The target is Cupin.

Target sequence: MIAERMRDLAERDQTDLRTVHHFSAGVYAKQMHLPAGHMAVSHKHAYDHLSILAAGVAVVETDHGKQTYRAPACIEIKAGLNHAITAIEDVTWFCIHATNETDPEKVDRVLIQGD

Starting nanobody (VHH) sequence: EVQLLESGGGEVQPGGSLRLSCAASGFTVSSNRMSWYRQAPGKQREWVSTIWTDGDTRYAESVKGRFTISRDNAKNTLYLQMSSLRAEDTAVYYCAALILVRGLPGVLYDLYAPYWGQGTLVTVKP

In silico complex, binder last:
Amino acid sequence: MIAERMRDLAERDQTDLRTVHHFSAGVYAKQMHLPAGHMAVSHKHAYDHLSILAAGVAVVETDHGKQTYRAPACIEIKAGLNHAITAIEDVTWFCIHATNETDPEKVDRVLIQGD
Amino acid sequence: EVQLLESGGGEVQPGGSLRLSCAASGFTVSSNRMSWYRQAPGKQREWVSTIWTDGDTRYAESVKGRFTISRDNAKNTLYLQMSSLRAEDTAVYYCAALILVRGLPGVLYDLYAPYWGQGTLVTVKP
Repeated sequence: MIAERMRDLAERDQTDLRTVHHFSAGVYAKQMHLPAGHMAVSHKHAYDHLSILAAGVAVVETDHGKQTYRAPACIEIKAGLNHAITAIEDVTWFCIHATNETDPEKVDRVLIQGD
Repeated sequence: EVQLLESGGGEVQPGGSLRLSCAASGFTVSSNRMSWYRQAPGKQREWVSTIWTDGDTRYAESVKGRFTISRDNAKNTLYLQMSSLRAEDTAVYYCAALILVRGLPGVLYDLYAPYWGQGTLVTVKP
């Protein structure tokens, strides 16, 4: 089963994104670390937001196709579309959201949900 | 079960050519993003090339114009055609498939990690 293989892989090669949550004045920054060769695929975001590639090299798939970014870069992510971030070199990524939610356990739910 | 088996490495003179193969089992090469990476002794593993499911290809600047990634769906095999080889191309070459691993707490991002083959050594003689 793919699920069993994936659990096996995760136990031995599971990547910790070392996520850090930053909250200030109605702004949330989710800090993530994506090792080279890894890809993160977003669920659809409820709102447009900015992302910062603070370190590394990434290929980002958006509604405009595939584009390579080298840090430092600021990238707009459009609401309602998935995007994929593939790390070419180890990536430090911040996604920046306007929100009044400050609970790390709840914040993703308000960012993913459409209206 | 998922397996990736690289072959085709060896010794070659500068300016020479080699074709690396990666035989896949347990999944379909054409339905997955497939990549080549390489690792020279004492260095970090470095990206070489990727082929997307739609056939789009991308290359590291250091190999652009010299290497070609391709796949053969009937043989379920990924290839790397290397030409104009240089001493700095000496490395163990790894085939990789991106596999969903779900490493994130919460739900905003799904995580995909490379599943590695065993590697095949390419040595470009001085």

All structures and binding outcomes described here are computed predictions, not measurements.

## Variant 1: W52E

The CDR2 swap W52E leaves computed binding about level with the starting design, which remains the template for further swaps. Binder Trp52 rests against target Val59 and Lys66 and hydrogen-bonds to Glu61. Glutamate gives up these contacts and brings a like charge near Glu61, so the contacts do not explain the tolerance.

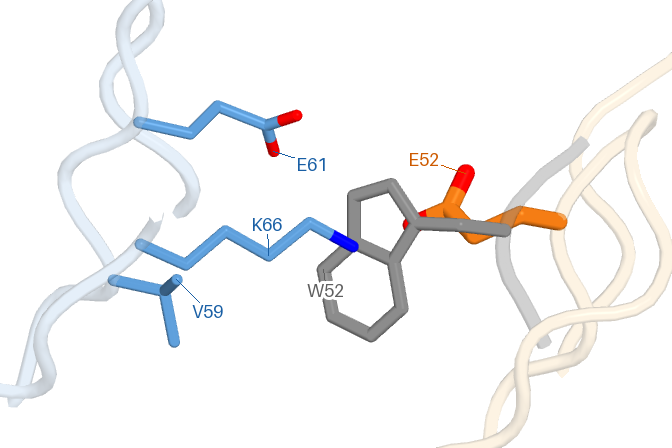
W52E beside target Val59, Glu61 and Lys66, with the old side chain gray, the new one orange and target residues blue. These views use one predicted model apiece and draw its polar contacts as dashes; the text follows the consensus of the predictions, so the two can differ.

## Variant 2: L98Y

L98Y, in CDR3, is predicted to weaken binding and is dropped. Binder Leu98 makes a nonpolar contact with target Met39, whereas the tyrosine variant cannot be placed reliably on the target. A larger, rigid ring may not fit the space that leucine occupies.

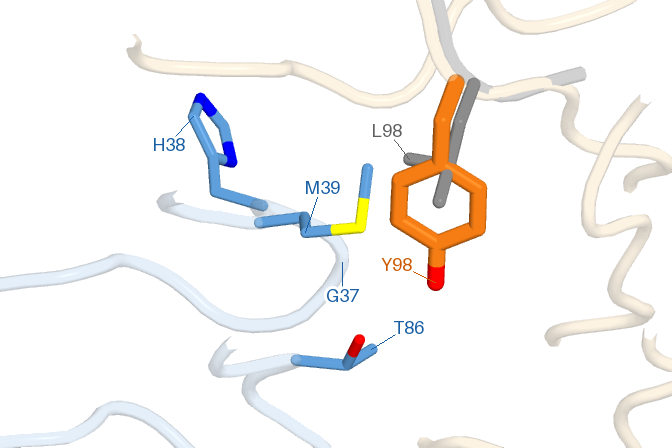
L98Y with target Gly37, His38, Met39 and Thr86.

## Variant 3: D110G

With D110G in CDR3, computed binding goes down, so the template keeps Asp110. This residue pairs its backbone with that of target Val41 and hydrogen-bonds to target His43. The glycine variant has no dependable modelled position. Glycine could still pair through its backbone, so the likely costs are the missing carboxylate and a floppier loop.

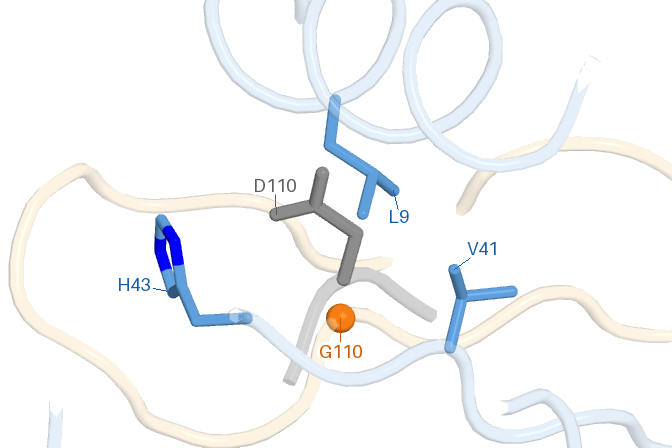
D110G with target Leu9, Val41 and His43.

## Variant 4: L104R

L104R comes out ahead in the prediction and joins the template. In CDR3, Leu104 has no consistent target contact, and arginine only grazes target His43. Elsewhere, binder Arg102 gains contact with target Leu17, while binder Tyr109 loses target Val41. A charged residue may suit this peripheral spot better than a greasy one, but the contacts offer no clear cause.

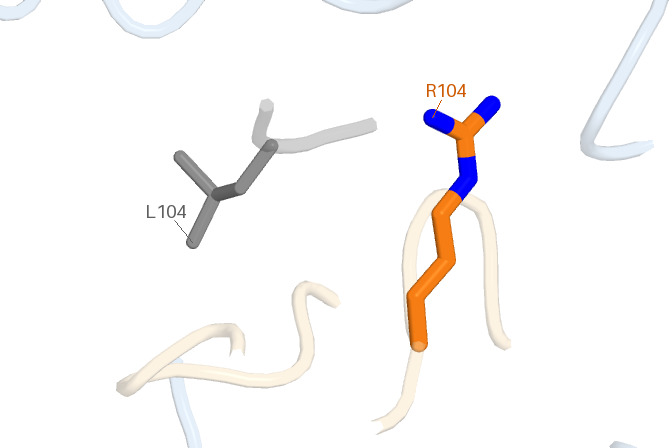
L104R with the old binder overlaid on the new pose and no target residue near enough to draw.

## Variant 5: L108W

The CDR3 swap L108W is predicted to impair binding and is not kept. Binder Leu108 sits against target His45, Asp108 and Leu111. Tryptophan retains the backbone pairing with target His43 and still touches Asp108, but trades His45 and Leu111 for Lys30, Met32 and Ser42. Its backbone hydrogen bond to Asp108 disappears, and binder Tyr37, Trp52 and Asp56 each lose a contact, suggesting that the bulky indole shifts the wider fit.

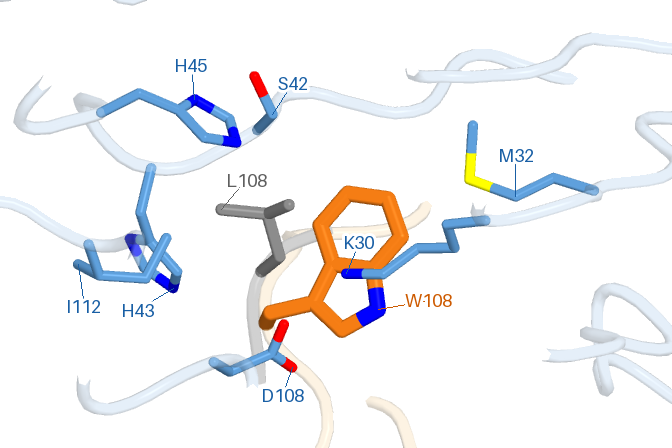
L108W among target Lys30, Met32, Ser42, His43, His45 and Asp108.

## Variant 6: P114F

Computed binding goes down sharply with P114F, and the template is unchanged. Pro114, late in CDR3, lies against target Gly37 and His38. With phenylalanine, the binder's placement becomes uncertain. Proline's compact ring probably both shapes the loop and allows a close approach that a benzyl group would obstruct.

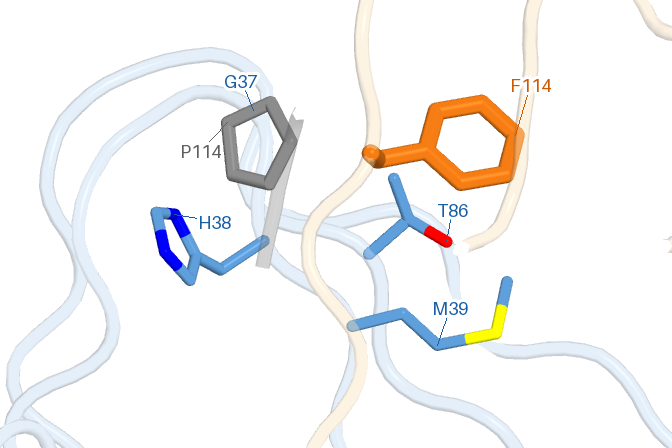
P114F with target Gly37, His38, Met39 and Thr86.

## Variant 7: R58N

R58N makes little difference to predicted binding and is not carried forward. Arg58 in CDR2 hydrogen-bonds to target Thr68, while the shorter asparagine finds no lasting partner. Binder Trp52 exchanges its hydrogen bond to target Glu61 for packing against Glu61 and Thr86, and binder Arg102 leaves target Leu17. The Thr68 bond appears dispensable.

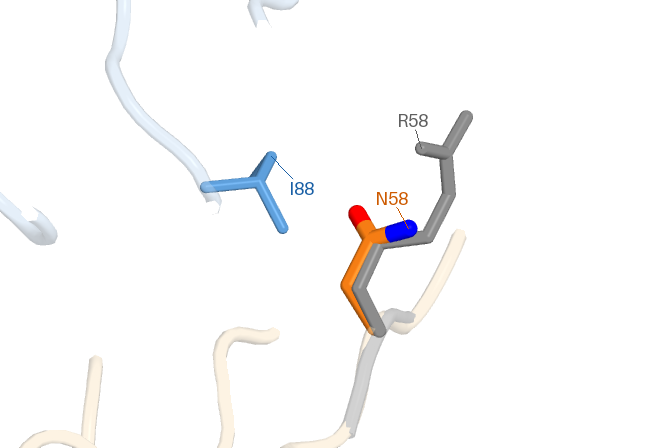
R58N with target Ile88, the old binder overlaid on the new pose.

## Variant 8: L98W

L98W comes out far behind in the prediction, so leucine stays. The template's Leu98 touches target Met39, but tryptophan yields no trustworthy complex to compare. Taken with the milder loss for tyrosine, this suggests a tight site where the penalty grows with ring size.

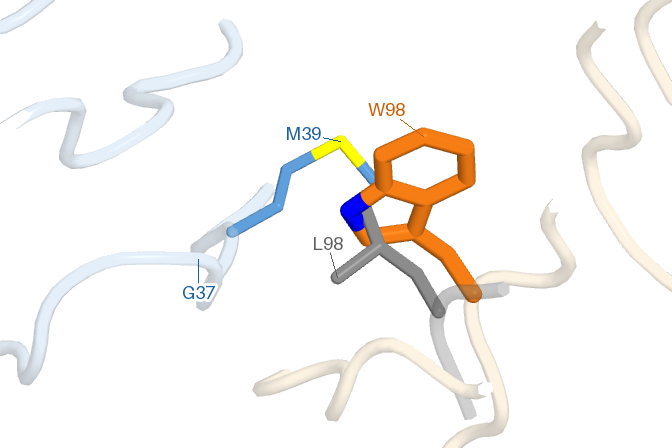
L98W beside target Gly37 and Met39.

## Variant 9: Y109N

Y109N is predicted to weaken binding greatly and is discarded. Tyr109 in CDR3 nestles among target Met32, Ala40, Ser42 and His83 and hydrogen-bonds to that histidine. The asparagine variant has no reliable docked arrangement. A short amide presumably can neither fill the ring's space nor reach as far as its hydroxyl.

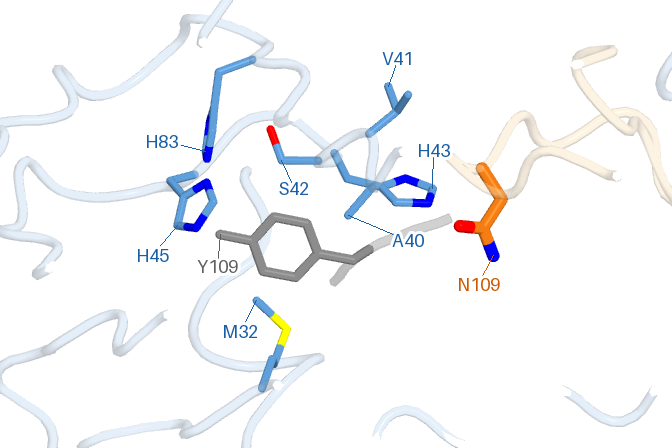
Y109N overlaid on the earlier design's pose, with target residues including Met32, Ala40, Ser42 and His83.

## Variant 10: R102F

Computed binding holds about steady with R102F, and the template stays as it is. Arg102 in CDR3 leans on target Leu17, whereas phenylalanine makes no persistent contact. Binder Leu111 also loses touch with target Thr15. Neither contact seems to contribute much.

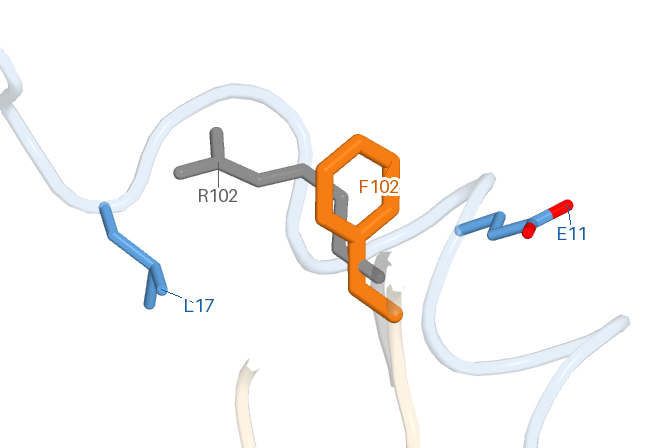
R102F with target Glu11 and Leu17.

## Variant 11: Y115R

Y115R, at the end of CDR3, comes out roughly even in the prediction and is not adopted. Binder Tyr115 contacts target Met6 and Leu9. Arginine loses both and puts its positive charge near target Arg12. The exchange looks unfavorable, and the contacts leave the neutral result unexplained.

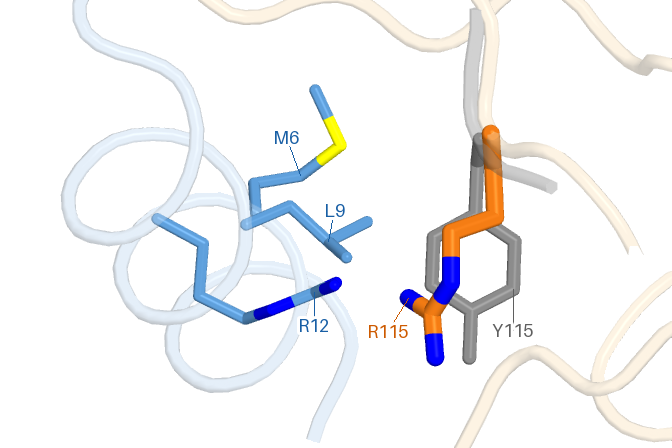
Y115R with target Met6, Leu9 and Arg12.

## Variant 12: R33Q

The CDR1 swap R33Q is predicted to improve binding and enters the template. Binder Arg33 touches target Met39, forms a salt bridge with Glu61 and hydrogen-bonds to Thr86. Glutamine keeps only the Thr86 bond. Binder Leu108 and Tyr109 gain contacts with target Lys30 and Cys95, respectively, while binder Arg102 loses target Leu17. The smaller, neutral side chain may let CDR3 settle well enough to outweigh the lost salt bridge.

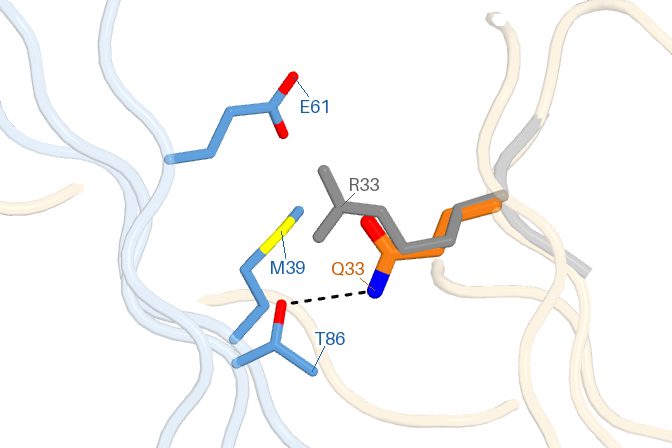
R33Q with target Met39, Glu61 and Thr86.

## Variant 13: A113H

Predicted binding is essentially unchanged by A113H, so alanine stays. Either residue at this CDR3 position lies against target His38, and the variant adds a hydrogen bond from the backbone of binder Leu111 to target Gln14. There seems to be room for a ring here, but no reward for it.

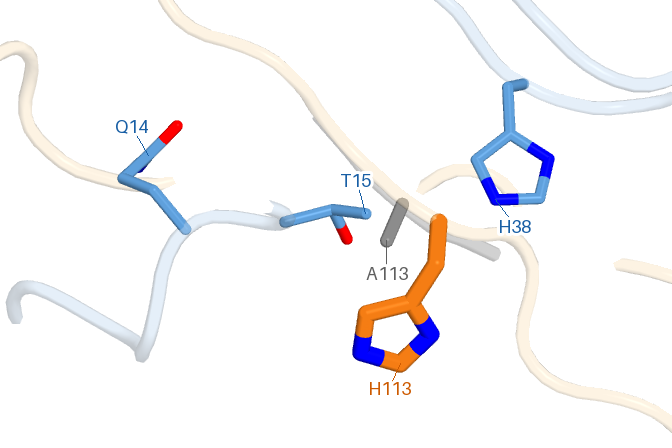
A113H with target Gln14, Thr15 and His38.

## Variant 14: D56S

D56S comes out about level in the prediction and is left out of the template. Asp56 in CDR2 lies against target Lys66 and forms a salt bridge with it, which serine replaces with a hydrogen bond. Binder Asp110, Leu111 and Ala113 also gain contacts with target Gln14, Thr15 and Arg12, respectively. Together these may offset the lost charge pair.

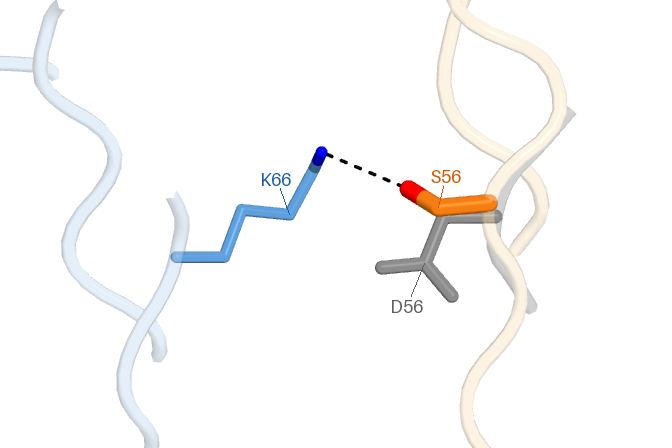
D56S beside target Lys66.

## Variant 15: L108F

With L108F, computed binding goes up, and this variant becomes the template. Phenylalanine preserves leucine's contacts with target His45, Asp108 and Leu111, along with its backbone hydrogen bonds to His43 and Asp108. It leaves target Lys30 and reaches Ser42 and His97, while binder Tyr109 trades target Cys95 for Val41. A single ring seems to fill this histidine-lined site without the displacement seen with tryptophan.

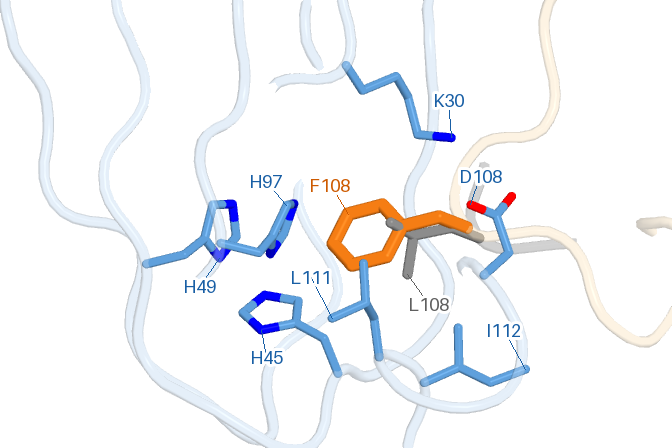
L108F among target Lys30, His45, His49, His97, Asp108, Leu111 and Ile112.

## Variant 16: G106S

G106S comes out behind in the prediction and is dropped. Gly106 in CDR3 lightly brushes target Asp108, Arg109 and Ile112, while serine holds no regular contact. The loop may need glycine's small size or backbone freedom to turn here.

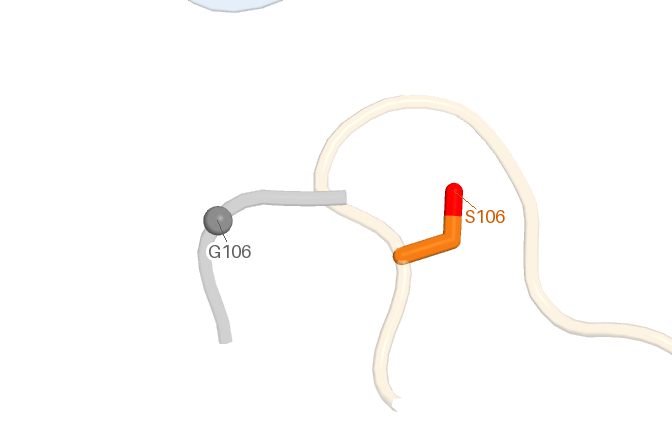
G106S with the old binder overlaid on the new pose and no target residue within drawing range.

## The best design and what the target favors

The best design carries R33Q/L104R/L108F and comes out far ahead of the starting nanobody in the prediction.

Final sequence: EVQLLESGGGEVQPGGSLRLSCAASGFTVSSNQMSWYRQAPGKQREWVSTIWTDGDTRYAESVKGRFTISRDNAKNTLYLQMSSLRAEDTAVYYCAALILVRGRPGVFYDLYAPYWGQGTLVTVKP

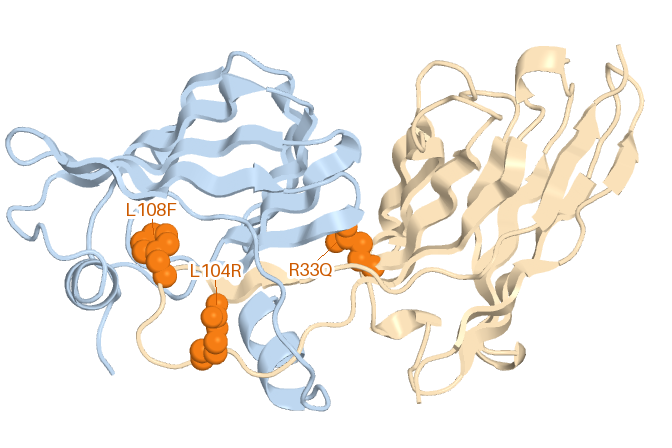
The final complex, with the target pale blue, the binder pale orange and the R33Q/L104R/L108F side chains as orange spheres.

The predictions favor an interface carried by CDR3, where binder Phe108, Asp110 and Tyr112 pair their backbones with target His43, Val41 and Met39. On the binder, they prefer a single aromatic ring at 108, a hydrogen-bonding aromatic at 109 and aspartate over glycine at 110. Around this stretch, they favor leucine at 98, glycine at 106 and proline at 114, with neutral glutamine over arginine at 33 and arginine over leucine at 104.

CDR2 meets the target around Lys66, but binder positions 52, 56 and 58 each tolerate the swap tried, as do 102, 113 and 115 in CDR3. For predicted binding, the changes to avoid are large aromatics at 98 or 114, tryptophan at 108, serine at 106, and cutting back the side chains at 109 or 110.